# Designing a minibinder against a PaaI family thioesterase

The target is a PaaI family thioesterase from Bacillota: MEISRELFDRLVDLRRTTNRFMIEAGIEITEAEEGTATTKLVTSEQKHQNPQGVVQGGVLMTMADAAMATALVSFNDAVATVDMNYHFLGAVHSGDTVICRATIIKAGRKVVVTEAMLYVEERLIGRATATFLRSGRKMIEE

The starting binder is: HLSFDDILQIVKDFFAIFKLFDDDDYDDEDEDFEDLFGANGDDDDIEDFIDDFALYLYAQGFSPDEIAEVMKLLRKLLQ

Predicted complex (target, then binder):
């Protein structure tokens, strides 16, 4: 890892504390290492359920985006999501805990391609890929 | 079979992505590939751009053959 552990931990904490949409949805960054990250969501009827009693797909896409963007924090670079493809592979019901594991597939100088897998227990319920663009603007100046 | 015009449009779309972070639009209409690198003709910057562009094409679902065709023409245009 090209950056210090201290800077890495600060970058992860910055994401935990400043992403208002992630925080409001109840999405938690539970693990982060260079090129990988995990988000967790405990779903609830009050926050996440649609009229059919299943979890809104958009919240699952949100936790995948958060995990994939967190996988990039070791670059210390503000990023933008260029695109995301998400496959809904299984239903999620209120009370389920969703775990999303994200990894970098490939990183160029500015373009980064990532993937994420989402689970309830051991059941795969979603899979995503995304392209991010690195801005060249540091998230934290040292 | 990708035409020259198709490839130019793909390149323009890719450069439009870079503008997500660029506040200065003044020179975009008149820039060539070397200006967009900020590279002044530096071979390392050109190769970095080519690598990023190939990765972008991969992420958009282009086949290896399509990517190779685009890269071949792009390298010819840059030389």
């Amino acid at each position: 890892m090209e950056i210090s552990r201290e800077l890495f931990d600060r970058l992860v904490d910055l994401r935990r504390t400043t992403n208002r949409f992630m925080i409001e949805a109840g999405i938690e960054i539970t693990e982060a290492e260079e090129g990988t990250a995990t988000t967790k969501l405990v779903t609830s009827e009050q926050k996440h359920q649609n009229p059919q009693g299943v979890v809104q797909g958009g919240v699952l896409m949100t936790m995948a985006d958060a995990a994939m963007a967190t996988a990039l924090v070791s670059f210390n670079d503000a990023v933008a999501t260029v695109d995301m493809n998400y496959h809904f592979l299984g239903a999620v019901h209120s009370g389920d805990t969703v775990i999303c594991r994200a990894t970098i597939i490939k990183a160029g100088r500015k373009v980064v391609v990532t993937e994420a897998m989402l689970y309830v227990e051991e059941r795969l319920i979603g899979r995503a890929t995304a392209t991010f663009l690195r801005s060249g603007r540091k998230m934290i100046e040292e | 079979h990708l035409s020259f015009d198709d490839i130019l449009q793909i390149v323009k779309d890719f450069f439009a992505i870079f503008k997500l972070f660029d506040d200065d639009d003044y020179d975009d209409e008149d820039e060539d590939f070397e200006d967009l690198f900020g590279a002044n003709g530096d071979d390392d910057d050109i190769e970095d751009f080519i690598d990023d562009f190939a990765l972008y094409l991969y992420a958009q679902g282009f086949s290896p053959d399509e990517i190779a065709e685009v890269m071949k023409l792009l390298r010819k245009l840059l030389q």

All structures and binding outcomes here are predicted from models of the target–binder complex, not measured.

## Tyr18, Ile21, Lys45, Leu52

What happens with tyrosine in place of the binder's Phe18, isoleucine for Phe21, lysine for Asp45 and leucine for Asp52? The variant ranks below the starting design and has no reliable pose. Asp45 formed a salt bridge with the target's Arg109, which lysine might repel. Asp52 hydrogen-bonded to the target backbone at Arg109, Lys110 and Val111, which leucine's side chain cannot do.

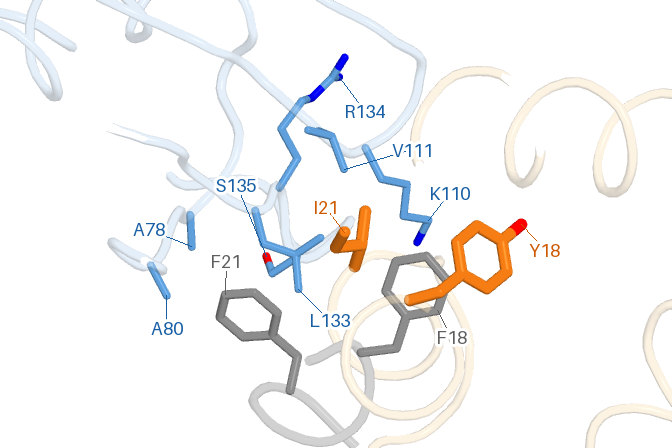
Ile21 and Tyr18 overlaid on the earlier pose near target Lys110 and Leu133, with old side chains gray, new ones orange and target residues blue. Here and below, any dashes link polar atoms that lie close in one sampled model; the discussion ignores those that don't recur across predictions.

## Pro17, Trp21, Glu52, Tyr60

What about proline in place of Ile17, tryptophan for Phe21, glutamate for Asp52 and tyrosine for Gln60? A weaker binder is expected, again without a dependable pose. Proline may disrupt the first helix where Ile17 met the target's Val82, while glutamate keeps aspartate's charge but may reach too far.

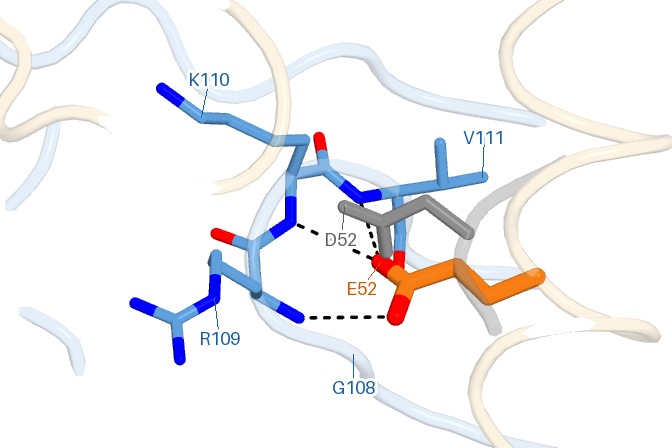
Glu52 in place of aspartate, beside target residues Gly108 to Val111.

## Tyr18, Phe19

How does the binder fare with tyrosine in place of Phe18 and phenylalanine for Lys19? It ranks higher and becomes the running best. Tyr18 still rests against the target's Lys110 and adds a backbone hydrogen bond to it, while neither residue at 19 makes lasting contact. Elsewhere, Asp45 loses its salt bridge and Phe21 leaves the target's Val79. The new bond may help, but neither substitution is isolated.

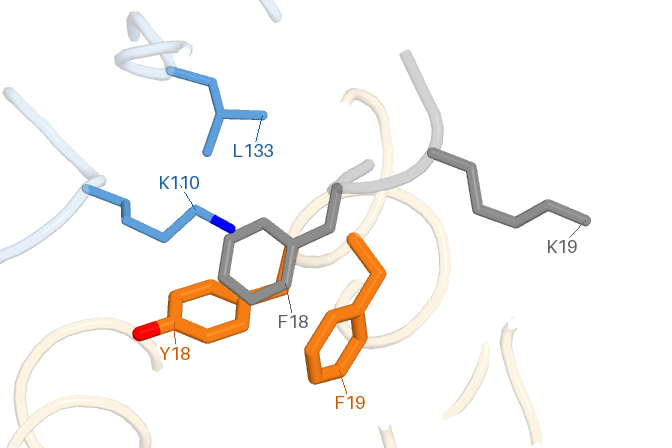
Tyr18 and Phe19, with target Lys110 and Leu133.

## Gly59, Lys60

What follows from glycine in place of Ala59 and lysine for Gln60? The pair is computed to be favorable and is carried forward. In the second helix, Ala59's packing on the target's Val113 and Gln60's hydrogen bond to its Asp83 both fade to glancing contacts. However, the binder's Tyr56 now packs against target Val82, so the helix may sit more snugly.

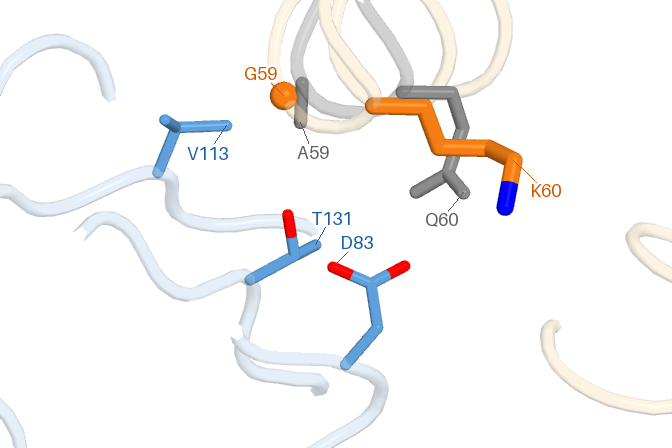
Gly59 and Lys60, with target Asp83, Val113 and Thr131.

## Phe18, Val55

What if phenylalanine goes in place of Tyr18, and valine replaces Leu55? Affinity is expected to fall. Position 18 loses its hydrogen bond, and the shorter Val55 keeps the target's Lys106, Ala107 and Val111 but misses Val113. Tyr56 also leaves target Val82. New packing by Asp52 and Tyr58 apparently does not compensate.

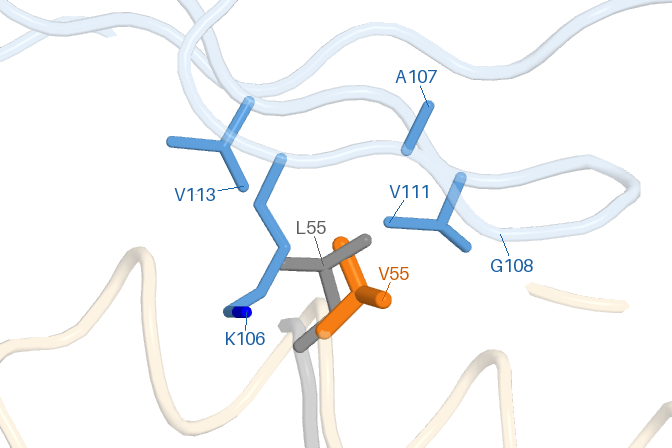
Val55 in place of leucine, near target Lys106, Val111 and Val113.

## Leu14, Leu17, Gln52, Ala55

How about leucine in place of both Phe14 and Ile17, glutamine for Asp52 and alanine for Leu55? This variant ranks far lower, and its placement is uncertain. Phe14 and Leu55 both covered the target's Val111, so shrinking them probably exposes that hydrophobic patch. Glutamine also removes the charge facing the neighboring loop.

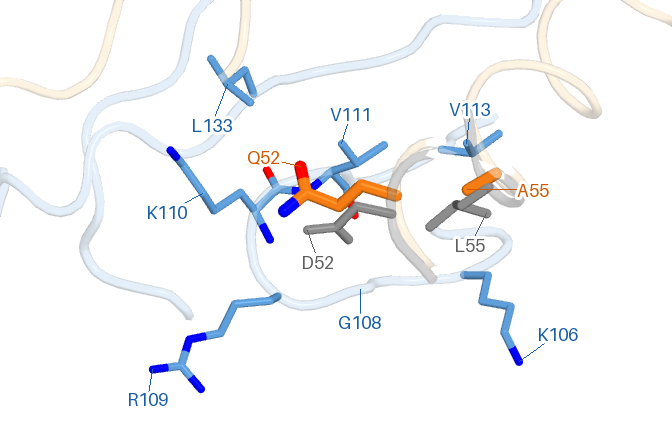
Gln52 and Ala55 overlaid on the earlier pose, near target Arg109, Val111 and Val113.

## Met20, His21, Gln52, Trp55

What comes of methionine in place of Leu20, histidine for Phe21, glutamine for Asp52 and tryptophan for Leu55? A much weaker binder is predicted, with no trustworthy pose. Histidine is more polar than the ring that lay against the target's Ala80 and Leu133, and tryptophan may crowd the strands that accommodated Leu55.

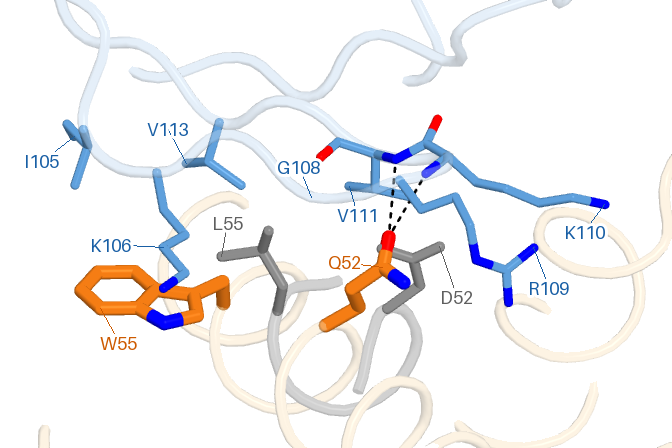
Gln52 and Trp55, with target Lys106, Arg109, Val111 and Val113.

## Ile21, Pro22, Glu48, Arg60

What do isoleucine in place of Phe21, proline for Asp22, glutamate for Asp48 and arginine for Lys60 do? They are expected to reduce affinity sharply. Glu48 gains a salt bridge with the target's Arg109, and Arg60, like lysine, only grazes Asp83. But binder positions 20 to 22 all disengage, including Phe21's former hold on target Ala80, Leu133, Arg134 and Ser135. Losing this loop's grip probably outweighs the salt bridge.

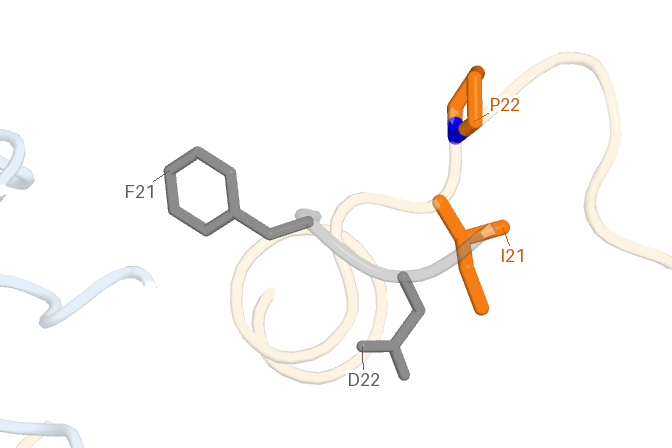
Ile21 and Pro22, with the old binder overlaid on the new pose and no target residue near enough to draw.

## Gly52, Glu55, Ala59, Leu60

Where do glycine in place of Asp52, glutamate for Leu55, alanine for Gly59 and leucine for Lys60 leave the design? It ranks far lower, without a convincing pose. Glycine has no side chain to bond with the target's loop, and Glu55 would bring a charge against its Val111 and Val113, likely a costly burial.

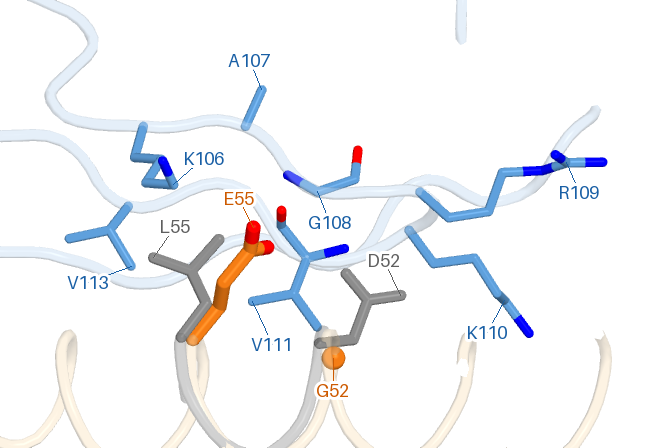
Glu55 and Gly52 overlaid on the earlier pose, near target Arg109, Val111 and Val113.

## Thr3, Val15, Met20, Glu25

What happens with threonine in place of Ser3, valine for Phe15, methionine for Leu20 and glutamate for Asp25? This is expected to be a stronger binder, and it becomes the running best. Met20 packs against the target's Leu133 as leucine did, and the other positions stay off the interface. The contacts do not explain the gain.

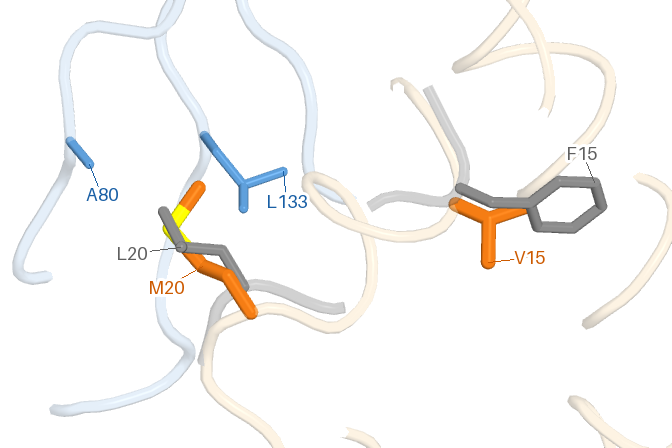
Met20 and Val15, with target Ala80 and Leu133.

## Arg14, Tyr17, Leu21, Ser52

What about arginine in place of Phe14, tyrosine for Ile17, leucine for Phe21 and serine for Asp52? The combination is computed to be highly unfavorable, and no reliable pose emerges. Arginine is probably a poor partner for the target's Val111, and short, neutral serine may not reproduce aspartate's backbone bonds.

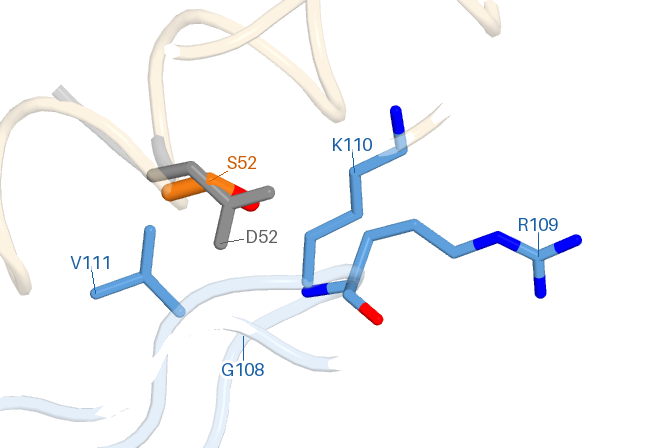
Ser52 overlaid on the earlier pose, beside target Gly108 to Val111.

## Tyr14, Tyr21, Val55, Glu56

How does the design respond to tyrosine in place of both Phe14 and Phe21, valine for Leu55 and glutamate for Tyr56? It ranks much lower, with its pose in doubt although Asp52 remains. The substitutions add hydroxyls near the target's Val111 and Leu133 and a charge near its Val82, suggesting that these surfaces prefer nonpolar cover.

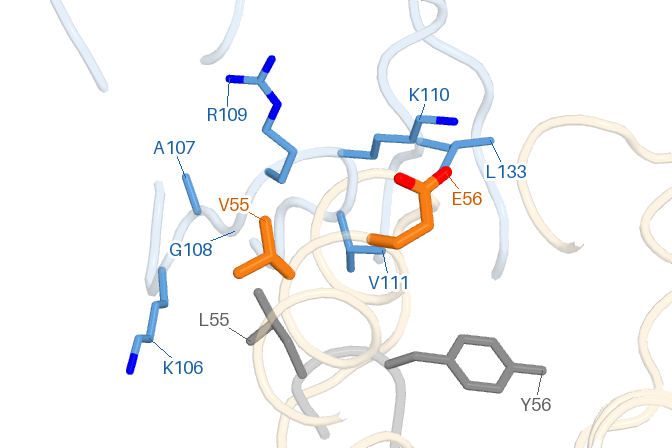
Val55 and Glu56 overlaid on the earlier pose, with target Lys106, Val111 and Leu133.

## Phe18, Asn48, Phe56, Phe58

What if phenylalanine goes in place of Tyr18, Tyr56 and Tyr58, with asparagine for Asp48? A large drop in affinity is expected, yet the contacts change little. Phe18 keeps the backbone bond to the target's Lys110, so that bond does not require the hydroxyl, and Phe58 packs as tyrosine did. Asn48 still meets target Arg109 but lacks a complementary charge, and Phe56 only skims Val82. Either could contribute.

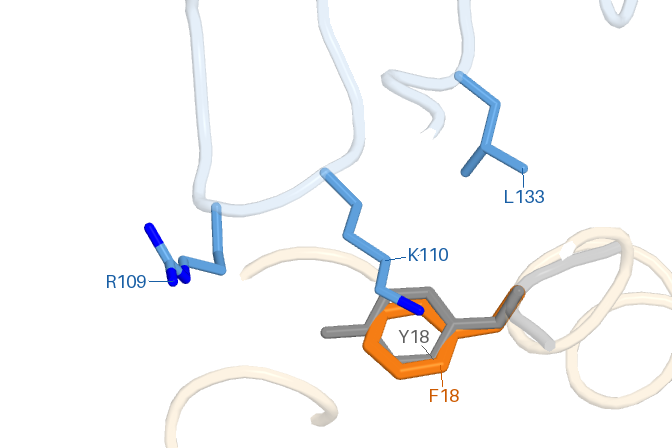
Phe18 in place of tyrosine, with target Arg109, Lys110 and Leu133.

## Ala11, Leu58, Ile73, Met78

What results from alanine in place of the binder's Val11, leucine for Tyr58, isoleucine for Leu73 and methionine for Leu78? The ranking is essentially unchanged, so the running best stays. Tyr58 lay against the target's Ile105 and Val113, whereas leucine just brushes Ile105. The other positions make no lasting target contact.

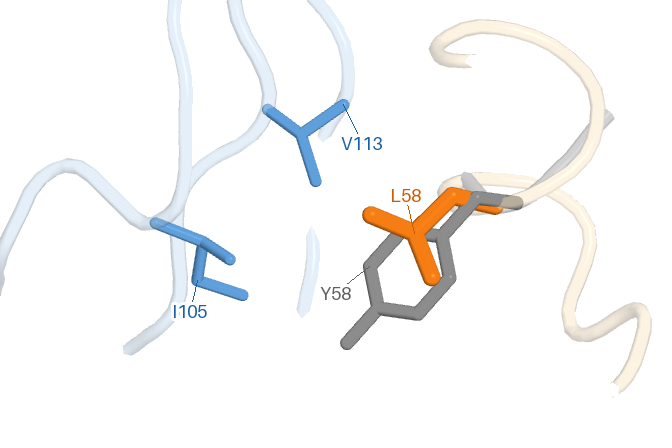
Leu58 in place of tyrosine, with target Ile105 and Val113.

## Met21, His48, Gln52, Ile55

How about methionine in place of Phe21, histidine for Asp48, glutamine for Asp52 and isoleucine for Leu55? This should be a far weaker binder by prediction, and it lacks a dependable pose. Two acids beside the target's Arg109 disappear, while the hydrophobic replacements may be the wrong shape for their sites.

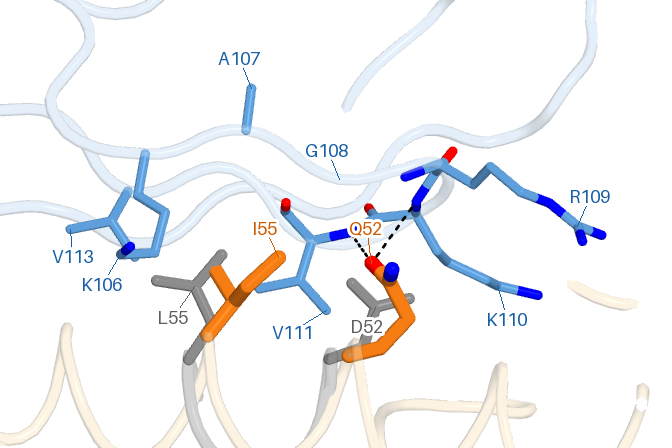
Gln52 and Ile55, with target Lys106, Arg109, Val111 and Val113.

## Ile21, Thr52

What do isoleucine in place of Phe21 and threonine for Asp52 do together? The variant ranks far lower and cannot be reliably placed. The ring against the target's Leu133 and the carboxylate at its Arg109 loop are both gone. An earlier Ile21 variant kept Asp52 and retained a pose, hinting that aspartate helps locate the binder, although other substitutions differed.

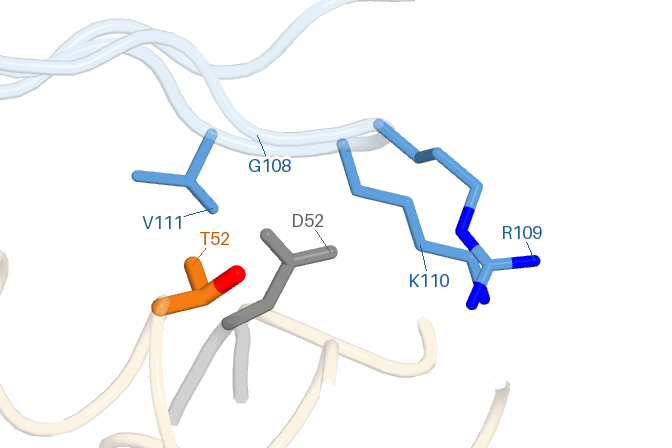
Thr52 in place of aspartate, beside target Gly108 to Val111.

## Glu14, Phe18, Ala52, Phe55

What follows from glutamate in place of Phe14, phenylalanine for both Tyr18 and Leu55, and alanine for Asp52? The set is expected to reduce affinity greatly, and the pose is again uncertain. Glutamate would put a charge against the target's Val111, and alanine cannot replace Asp52's hydrogen bonds. Phe55's own effect cannot be separated out.

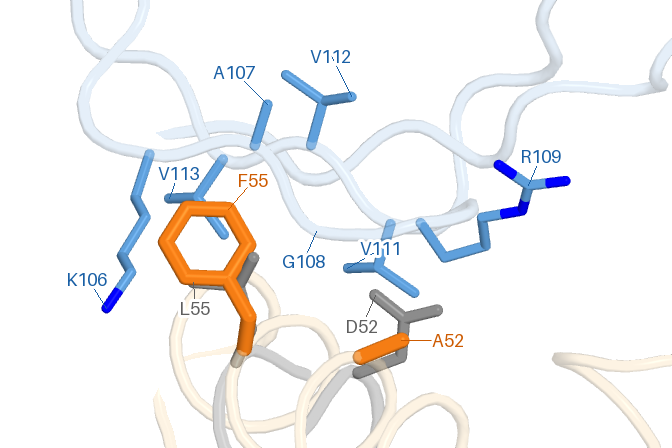
Phe55 and Ala52 overlaid on the earlier pose, near target Arg109, Val111 and Val113.

## Ile2, Leu58

What happens with isoleucine in place of Leu2 and leucine for Tyr58? The variant ranks about level and is not adopted. Position 2 stays off the interface, Leu58 gives up the target's Ile105 and Val113, and Tyr18 picks up its Val111. Both Leu58 variants thus suggest that this ring's packing is dispensable.

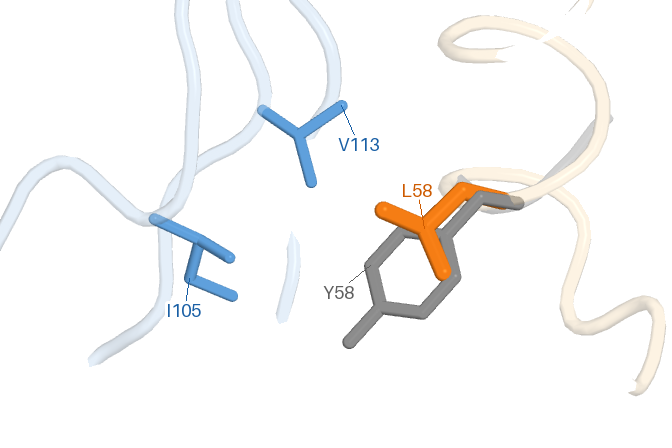
Leu58 replacing tyrosine, alongside target Ile105 and Val113.

## Ala9, Gln20, Val26, Ala70

What comes of alanine in place of both Gln9 and Val70, glutamine for Met20 and valine for Tyr26? They are expected to enhance affinity and are kept. Gln20 maintains the packing on the target's Leu133, and the others make no lasting contact. Meanwhile, Tyr18 gains target Val111 and Asp48 forms a salt bridge with Arg109, so the benefit may be indirect.

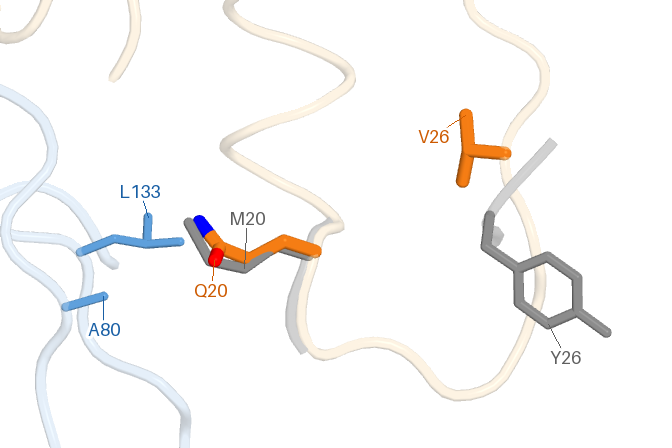
Gln20 and Val26, with target Ala80 and Leu133.

## What this target wants from a binder

That variant is the overall best, ranking far above the start with a confidently predicted interface: HLTFDDILAIVKDFVAIYFQFDDDEVDDEDEDFEDLFGANGDDDDIEDFIDDFALYLYGKGFSPDEIAEAMKLLRKLLQ

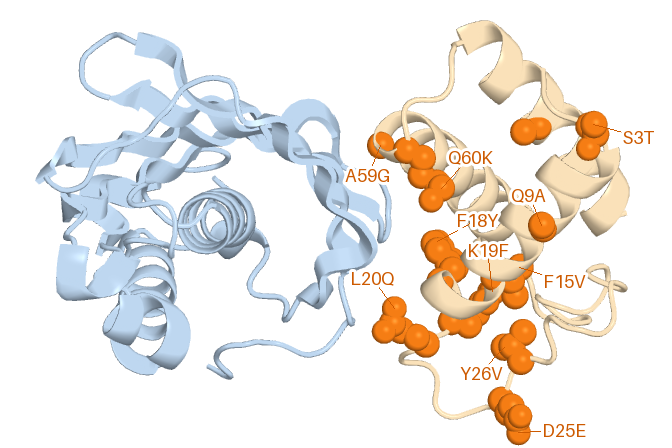
The final complex, with the target pale blue, the binder pale orange and side chains that differ from the start as orange spheres.

The predictions favor keeping Asp52, whose short acidic side chain bonds to the target backbone from Arg109 to Val111, and Phe21, whose ring covers target Ala80, Leu133 and Ser135. Every variant replacing either ranks lower, though none changes one alone.

They also favor hydrophobic cover on the target's strands: Phe14 and Leu55 on Val111, and Ile17 and Tyr56 on Val82. Tyrosine is preferred at binder position 18, against target Lys110, and an acid at 48, opposite Arg109. There is more freedom at position 20, where leucine, methionine and glutamine all meet target Leu133, and at 58, which tolerates leucine.

The models argue against putting charges on the hydrophobic patches, resizing Leu55, removing the acids near target Arg109 or pulling the binder's Phe21 loop away from the surface.